Editing a minibinder against methylphosphotriester-DNA--protein-cysteine methyltransferase

Target sequence: MLFERPDDDTLYEALIARSADYEGQAYVCVKTTGIFCRLTCPARKPKRENTLFFDTIAACMHSGFRPCRRCKPLEQPGREPVVDALLAALDGEPEVRWSEDELVRRGHDPSTVRRAFKRALGMTFHDIVRYIKLGEAARQLADGVRVIDAQIDAGYESPSGFRAAFQRLIGKTPALA

Starting binder sequence: NELEEQAEEFLEFIREQKMSRSTITELFQYLIARVAHRHGPEEAKRRIAKLNELAEKVLALYERENGQ

Modelled complex:
């Protein structure tokens, strides 16, 4: 028998049921919010037409979806202690510049970290940090949060015109960008 | 000249964030992936075409500024 990925209808049924049968093997990306979740996420379930399914965290992140803050799909408590510690630090210390030197300062060996993250998540720690920063940059561009010359608003086309046009290019801003 | 204005605003953001050329390329790839997965195929094609035009203009301006 060939091993086949369940079809999307089967995965959607599992999502509705909050089934743990596919934990670590399937994730739902929600087109309307731009987040990805575990199938067991306690949040309100999206309509079928607004869902996209991937079998890895890496595929979700590479497709432009960010991890849900409620079900925290990157977290795998107890599997890899260093992964637990660094994911918690990433969430709690958003301003830190994560270099190999920073990992060493915190008592972590960078190659051990890299291997642990690849085993647990299929991405290195620095890959995860990079994709989170790319998502933040995209959100800031869409929201027009840059403090660019408030004086330009007084004499030229407003930044709101740029912001609206840019948001149309990348789609609607997620509820929690 | 809407594209030119968009490219200059994007370039200003890039300068502010001190992005390298490779980071700029990754950002556009990220934006394209985001659009590709959030819209139907016809709308996605239109938006991706616009993003590609913007990317070409932004990178050309970036290289002129940093290659001259």
């Amino acid at each position: 028998m060939l091993f086949e990925r369940p079809d999307d209808d089967t995965l959607y049924e599992a999502l509705i049921a909050r089934s743990a049968d596919y934990e670590g093997q399937a994730y739902v990306c929600v087109k309307t919010t731009g987040i990805f979740c575990r199938l067991t996420c306690p949040a309100r379930k999206p309509k079928r037409e607004n869902t996209l399914f991937f079998d890895t965290i890496a595929a979700c992140m590479h497709s432009g979806f960010r991890p849900c803050r409620r079900c925290k799909p990157l977290e795998q408590p107890g599997r890899e202690p260093v992964v637990d510690a660094l994911l918690a630090a990433l969430d709690g210390e958003p301003e830190v510049r994560w270099s190999e030197d920073e990992l060493v300062r915190r008592g972590h060996d960078p190659s051990t970290v890299r291997r642990a993250f690849k085993r647990a998540l299929g991405m290195t720690f620095h890959d995860i940090v990079r994709y989170i920063k790319l998502g933040e940059a995209a959100r800031q561009l869409a929201d027009g949060v840059r403090v660019i010359d408030a004086q330009i608003d007084a004499g030229y086309e407003s930044p709101s015109g740029f912001r609206a046009a840019f948001q149309r290019l990348i789609g609607k801003t997620p509820a929690l960008a | 000249n809407e594209l030119e204005e968009q490219a200059e605003e994007f370039l200003e953001f890039i300068r502010e964030q001190k992005m390298s050329r490779s980071t700029i390329t990754e950002l556009f790839q990220y934006l394209i992936a985001r659009v590709a997965h959030r819209h139907g195929p016809e709308e996605a094609k239109r938006r991706i075409a616009k993003l590609n035009e913007l990317a070409e203009k932004v990178l050309a301006l970036y290289e002129r500024e940093n290659g001259q």

The target is methylphosphotriester-DNA--protein-cysteine methyltransferase from Pseudomonadota, or possibly one domain of it, and the binder has 68 residues. All structures and binding effects here are evaluated in silico, not measured.

The site is mostly helical, with nonpolar target residues such as L134, A138, L141, F162, L169 and I170, plus the segment S63 to F65. At the start, binder helix 1 lies against target L141 and F162, helix 2 spans target L134, S63 and I170, and helix 3 meets target R168 and L169. Each round edits the best design so far.

Round 1. The E12Q, Y30L variant is predicted to bind worse and is dropped. Binder Y30, on helix 2, rests against target G64, Y131, L134, G135 and A138, while binder E12 has no steady partner. The variant cannot be placed reliably on the target. Glycine and alanine leave room for a broad ring, which leucine may fail to fill, though E12Q could also contribute.

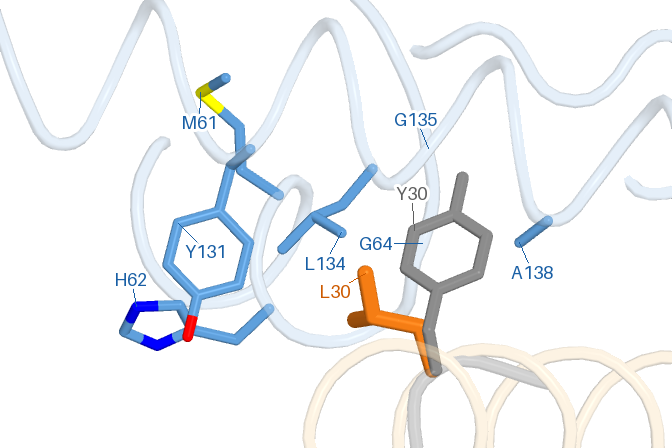
Y30L near target G64, Y131, L134 and A138, with the old side chain gray, the new one orange and target residues blue. Throughout, dashed lines are the polar contacts of just the one model drawn; only those that persist from model to model count as bonds in the text.

Round 2. E5R with H39Y, against the best design so far: weaker predicted binding, so neither is kept. Binder E5, on helix 1, has no lasting contact, and loop residue H39 only grazes target I170 and G171. The variant's position is uncertain, and these sparse contacts do not explain the loss.

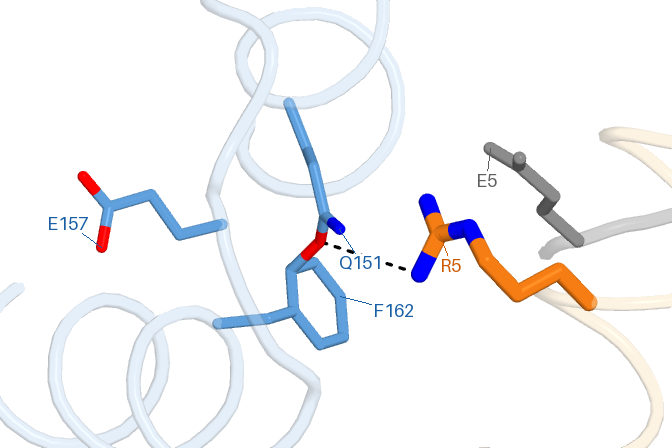
E5R, shown with target Q151, E157 and F162.

Round 3. Following H37A and H39F, the binder is predicted to bind more strongly, and both edits carry forward. On helix 2, H37 touches target L52, S63 and F65 and hydrogen-bonds to S63, whereas A37 keeps only F65. Binder F39 settles against target G171, the binder shifts, and its R38 now touches G171 and hydrogen-bonds to that backbone. A smaller residue at 37 and a less polar ring at 39 may together allow better seating.

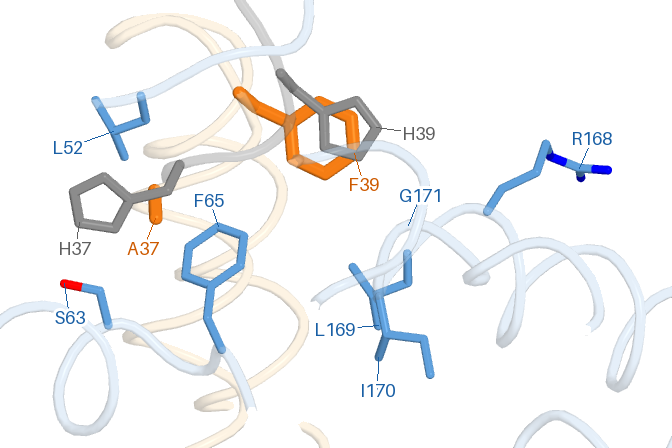
H37A and H39F, with target L52, S63, F65, I170 and G171.

Round 4. The Y30S, R34Q variant is expected to bind far worse and is discarded. By now binder Y30 also hydrogen-bonds to the target G64 backbone, while binder R34 only brushes the surface. No dependable arrangement emerges for the variant. Serine has a hydroxyl but lacks tyrosine's reach and bulk, making Y30S the likelier cause.

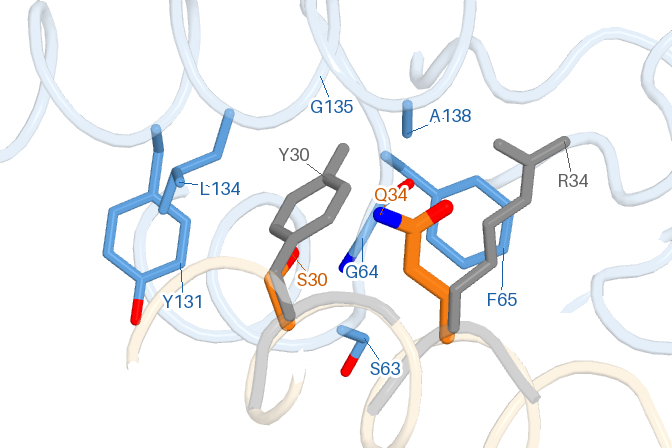
Y30S and R34Q laid onto the earlier design's pose, near target S63, G64, Y131 and L134.

Round 5. E5D with E12R, against the best design so far: stronger in the prediction, and both stay. Binder position 5 has no steady contact before or after, and R12 just reaches target P159. Binder R38 loses its hydrogen bond to target G171. The contacts do not account for the gain, although the charge reversal at 12 might help at longer range.

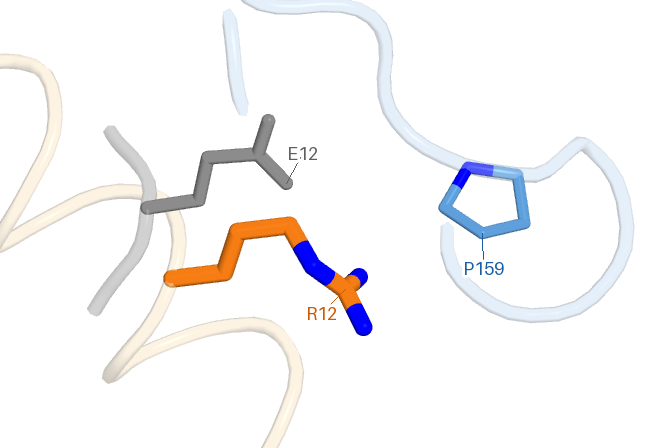
E12R beside target P159.

Round 6. Following L27D and L31F, modelled binding is far weaker, and the pair is set aside. On helix 2, L27 lies against target L134 and A137, and L31 against target F166 and I170. The new contacts cannot be assigned with confidence. Burying aspartate's charge on a nonpolar surface is probably costly, and phenylalanine may add crowding.

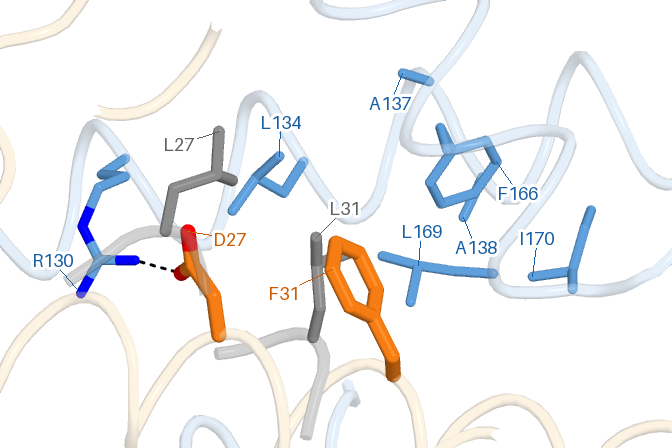
L27D and L31F, with target L134, A137, F166 and I170.

Round 7. The F13I, R34L variant is predicted to bind far worse and is dropped. Binder F13, on helix 1, covers target A137, Q140 and L141. Binder R34 at this stage hydrogen-bonds to target T173 and the backbone of I170 and G171. The variant has no clear placement. Leucine's side chain cannot make those bonds, and isoleucine lacks the flat ring, so either edit could be responsible.

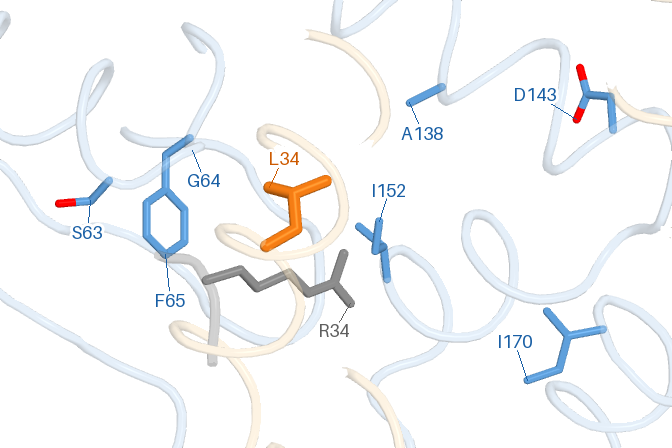
R34L, with target S63, G64, F65 and I170.

Round 8. Q6N with L31F, against the best design so far: far weaker as computed, so neither carries forward. Binder N6 touches target F162, as Q6 does. Binder F31 retains target F166 and I170 and adds A138 and L141. Touching more residues need not mean fitting better: the ring may be too bulky here, consistent with round 6, though the shorter side chain at 6 may share the blame.

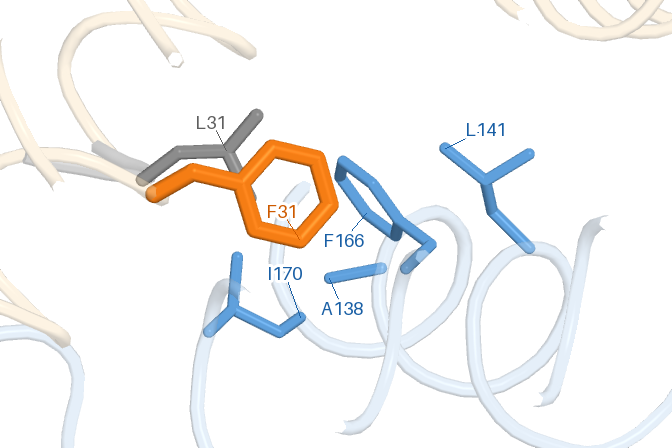
L31F among target A138, L141, F166 and I170.

Round 9. Following E26L and Y30P, the binder is expected to bind far more weakly, and the edits are rejected. Beforehand, binder E26 leans on target L134, and Y30 holds its usual place by target G64 and Y131. Afterwards the binding geometry is uncertain. Proline removes the aromatic ring and its hydroxyl and probably distorts helix 2, while any effect of E26L cannot be separated out.

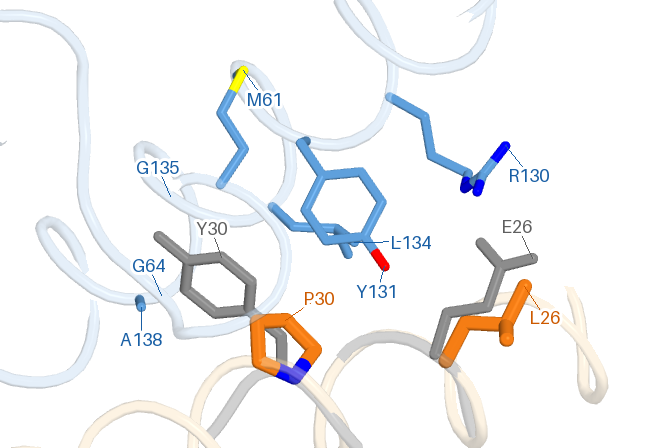
Y30P and E26L laid onto the earlier design's pose, near target G64, R130, Y131 and L134.

Round 10. The Q6M, F10M variant is predicted to bind better and is kept. On helix 1, Q6 reaches only target F162, whereas M6 also meets A165 and F166. Binder M10 preserves the contacts of F10 with target L141 and F166 and adds F162, although binder L27 loses target A137. Flexible, nonpolar methionines plausibly mould to this aromatic patch, and the credit belongs to the pair.

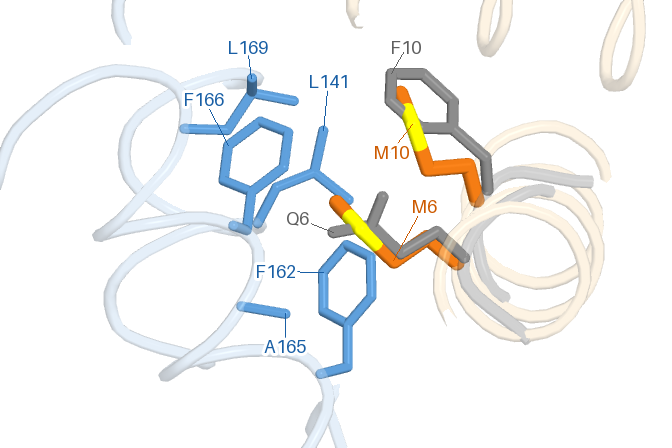
F10M and Q6M, with target L141, F162, A165 and F166.

Round 11. L31T with R38L, against the best design so far: far weaker predicted binding, and both are dropped. Binder T31 keeps target I170 but loses F166. Binder L38 still touches target K31, without arginine's hydrogen bonds to the target backbone at K31 and K172. The binder shifts, and among other changes its E2 loses a salt bridge to target R168. Threonine may be too small and polar to replace leucine here.

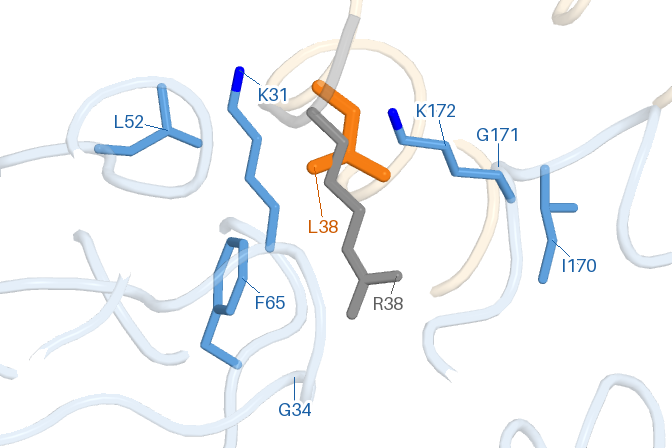
R38L, with target K31, F65, G171 and K172.

Round 12. Following F13L and F39L, computed binding is far weaker, so both phenylalanines remain. Binder F13 lies on target A137, Q140, L141 and Y156, and binder F39 on target I170 and G171. The variant cannot be positioned with any certainty. Since leucine is also hydrophobic, the result suggests that ring size or shape matters at one or both positions.

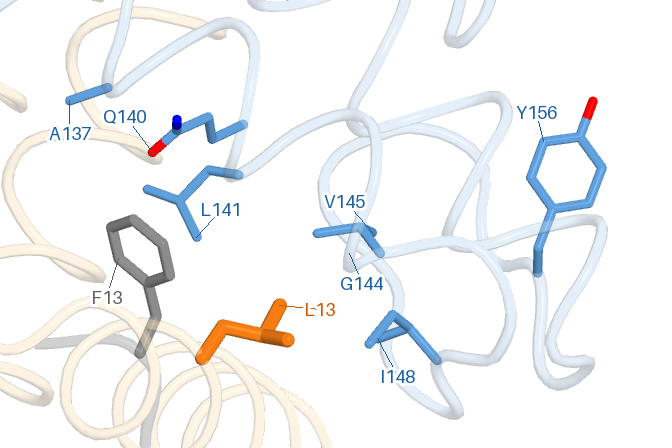
F13L, with target A137, Q140, L141 and Y156.

Round 13. The Y30V, F39M variant is predicted to bind far worse and is not kept. Binder V30 still meets target Y131 and L134 but loses G64, G135, A138 and the backbone hydrogen bond. Binder M39 merely skims target I170 and G171, where F39 sits firmly. Other contacts rearrange too. The losses at 30 support the idea that this spot needs tyrosine's length, though F39M may also hurt.

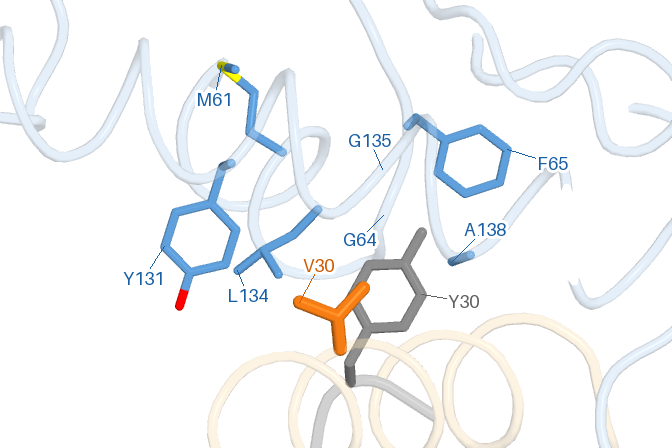
Y30V, with target G64, Y131, L134, G135 and A138.

Round 14. R38V, against the best design so far: stronger predicted binding, and it carries forward. Binder V38 stays on target K31 while giving up arginine's backbone hydrogen bonds. Binder R34 gains contacts with target G64 and F65 and a backbone-to-backbone hydrogen bond with S63, while binder R12, L27 and A37 each lose an interaction. This edit stands alone, so it earns the credit, perhaps by letting helix 2 settle differently. It also points toward L31T as the problem in round 11, although leucine and valine need not behave alike at 38.

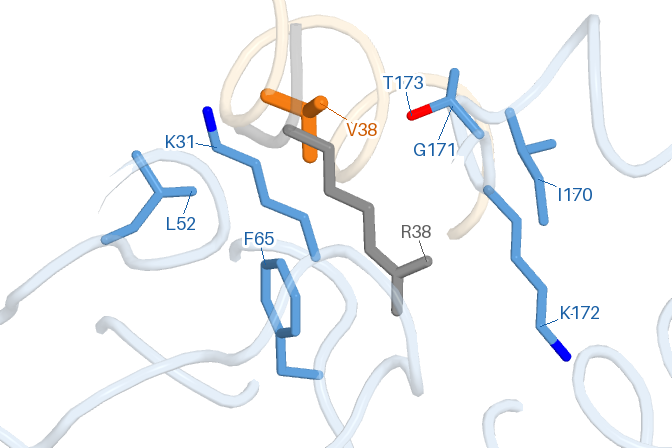
R38V, with target K31, L52, F65 and K172.

Round 15. Following L31E and R34E, the binder is expected to bind far more weakly, and neither edit stays. Binder L31 rests on target F166, and binder R34 lies along target S63 to F65, near the like charge of target R66. No trustworthy placement is found for the variant. Glutamate at 34 could in principle attract R66, but burying a charge at 31 or losing arginine's contacts may outweigh that.

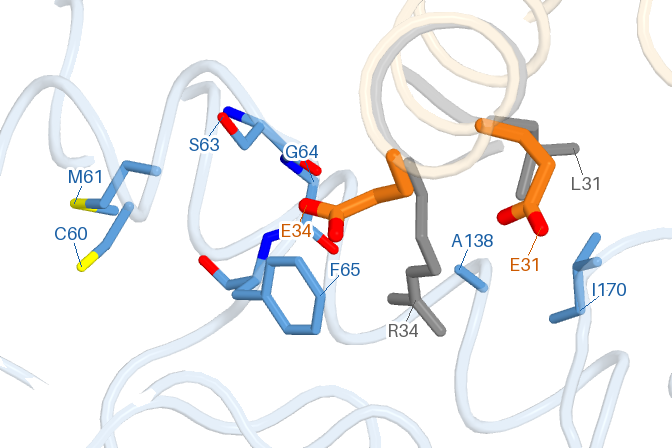
R34E and L31E laid onto the earlier design's pose, near target S63, G64, F65 and I170.

The best design overall comes from round 14 and carries E5D, Q6M, F10M, E12R, H37A, R38V and H39F. It is predicted to bind far better than the start, with a confidently modelled interface.

Final binder sequence: NELEDMAEEMLRFIREQKMSRSTITELFQYLIARVAAVFGPEEAKRRIAKLNELAEKVLALYERENGQ

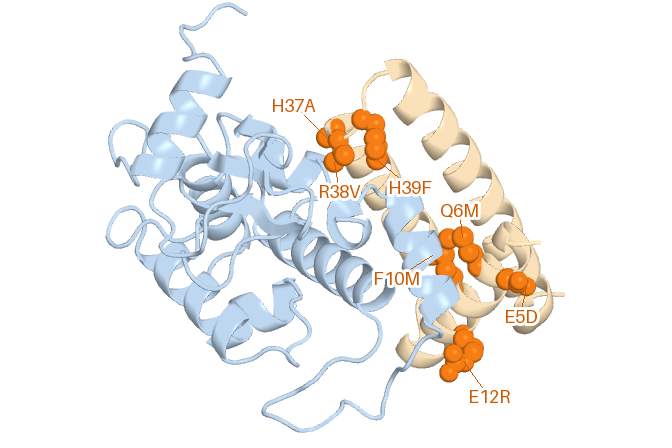
The whole final complex, with the target pale blue, the binder pale orange and side chains that differ from the start as orange spheres.

The predictions favor a binder with a closely fitted nonpolar face. On helix 2, that means tyrosine at 30, reaching across target Y131 and L134 to the G64 backbone, and leucine at 31 against target F166. On helix 1, they favor phenylalanine at 13 over target A137, Q140 and L141, and methionines at 6 and 10 around target F162.

Toward the edge, the favored binder has R34 along target S63 to F65, compact A37 and V38, and F39 on target I170 and G171. Its E2 and its helix 3 residues R47, K50 and L51 engage target R168 or L169, though no round tests them.

The predictions disfavor smaller, nonaromatic residues at binder positions 13, 30 and 39, a negative charge at 27, a bulkier or polar residue at 31, and replacing R34. Each of these warnings comes from paired edits, so the recurring losses with changes at 30 and 31 are the firmest guide to what to avoid.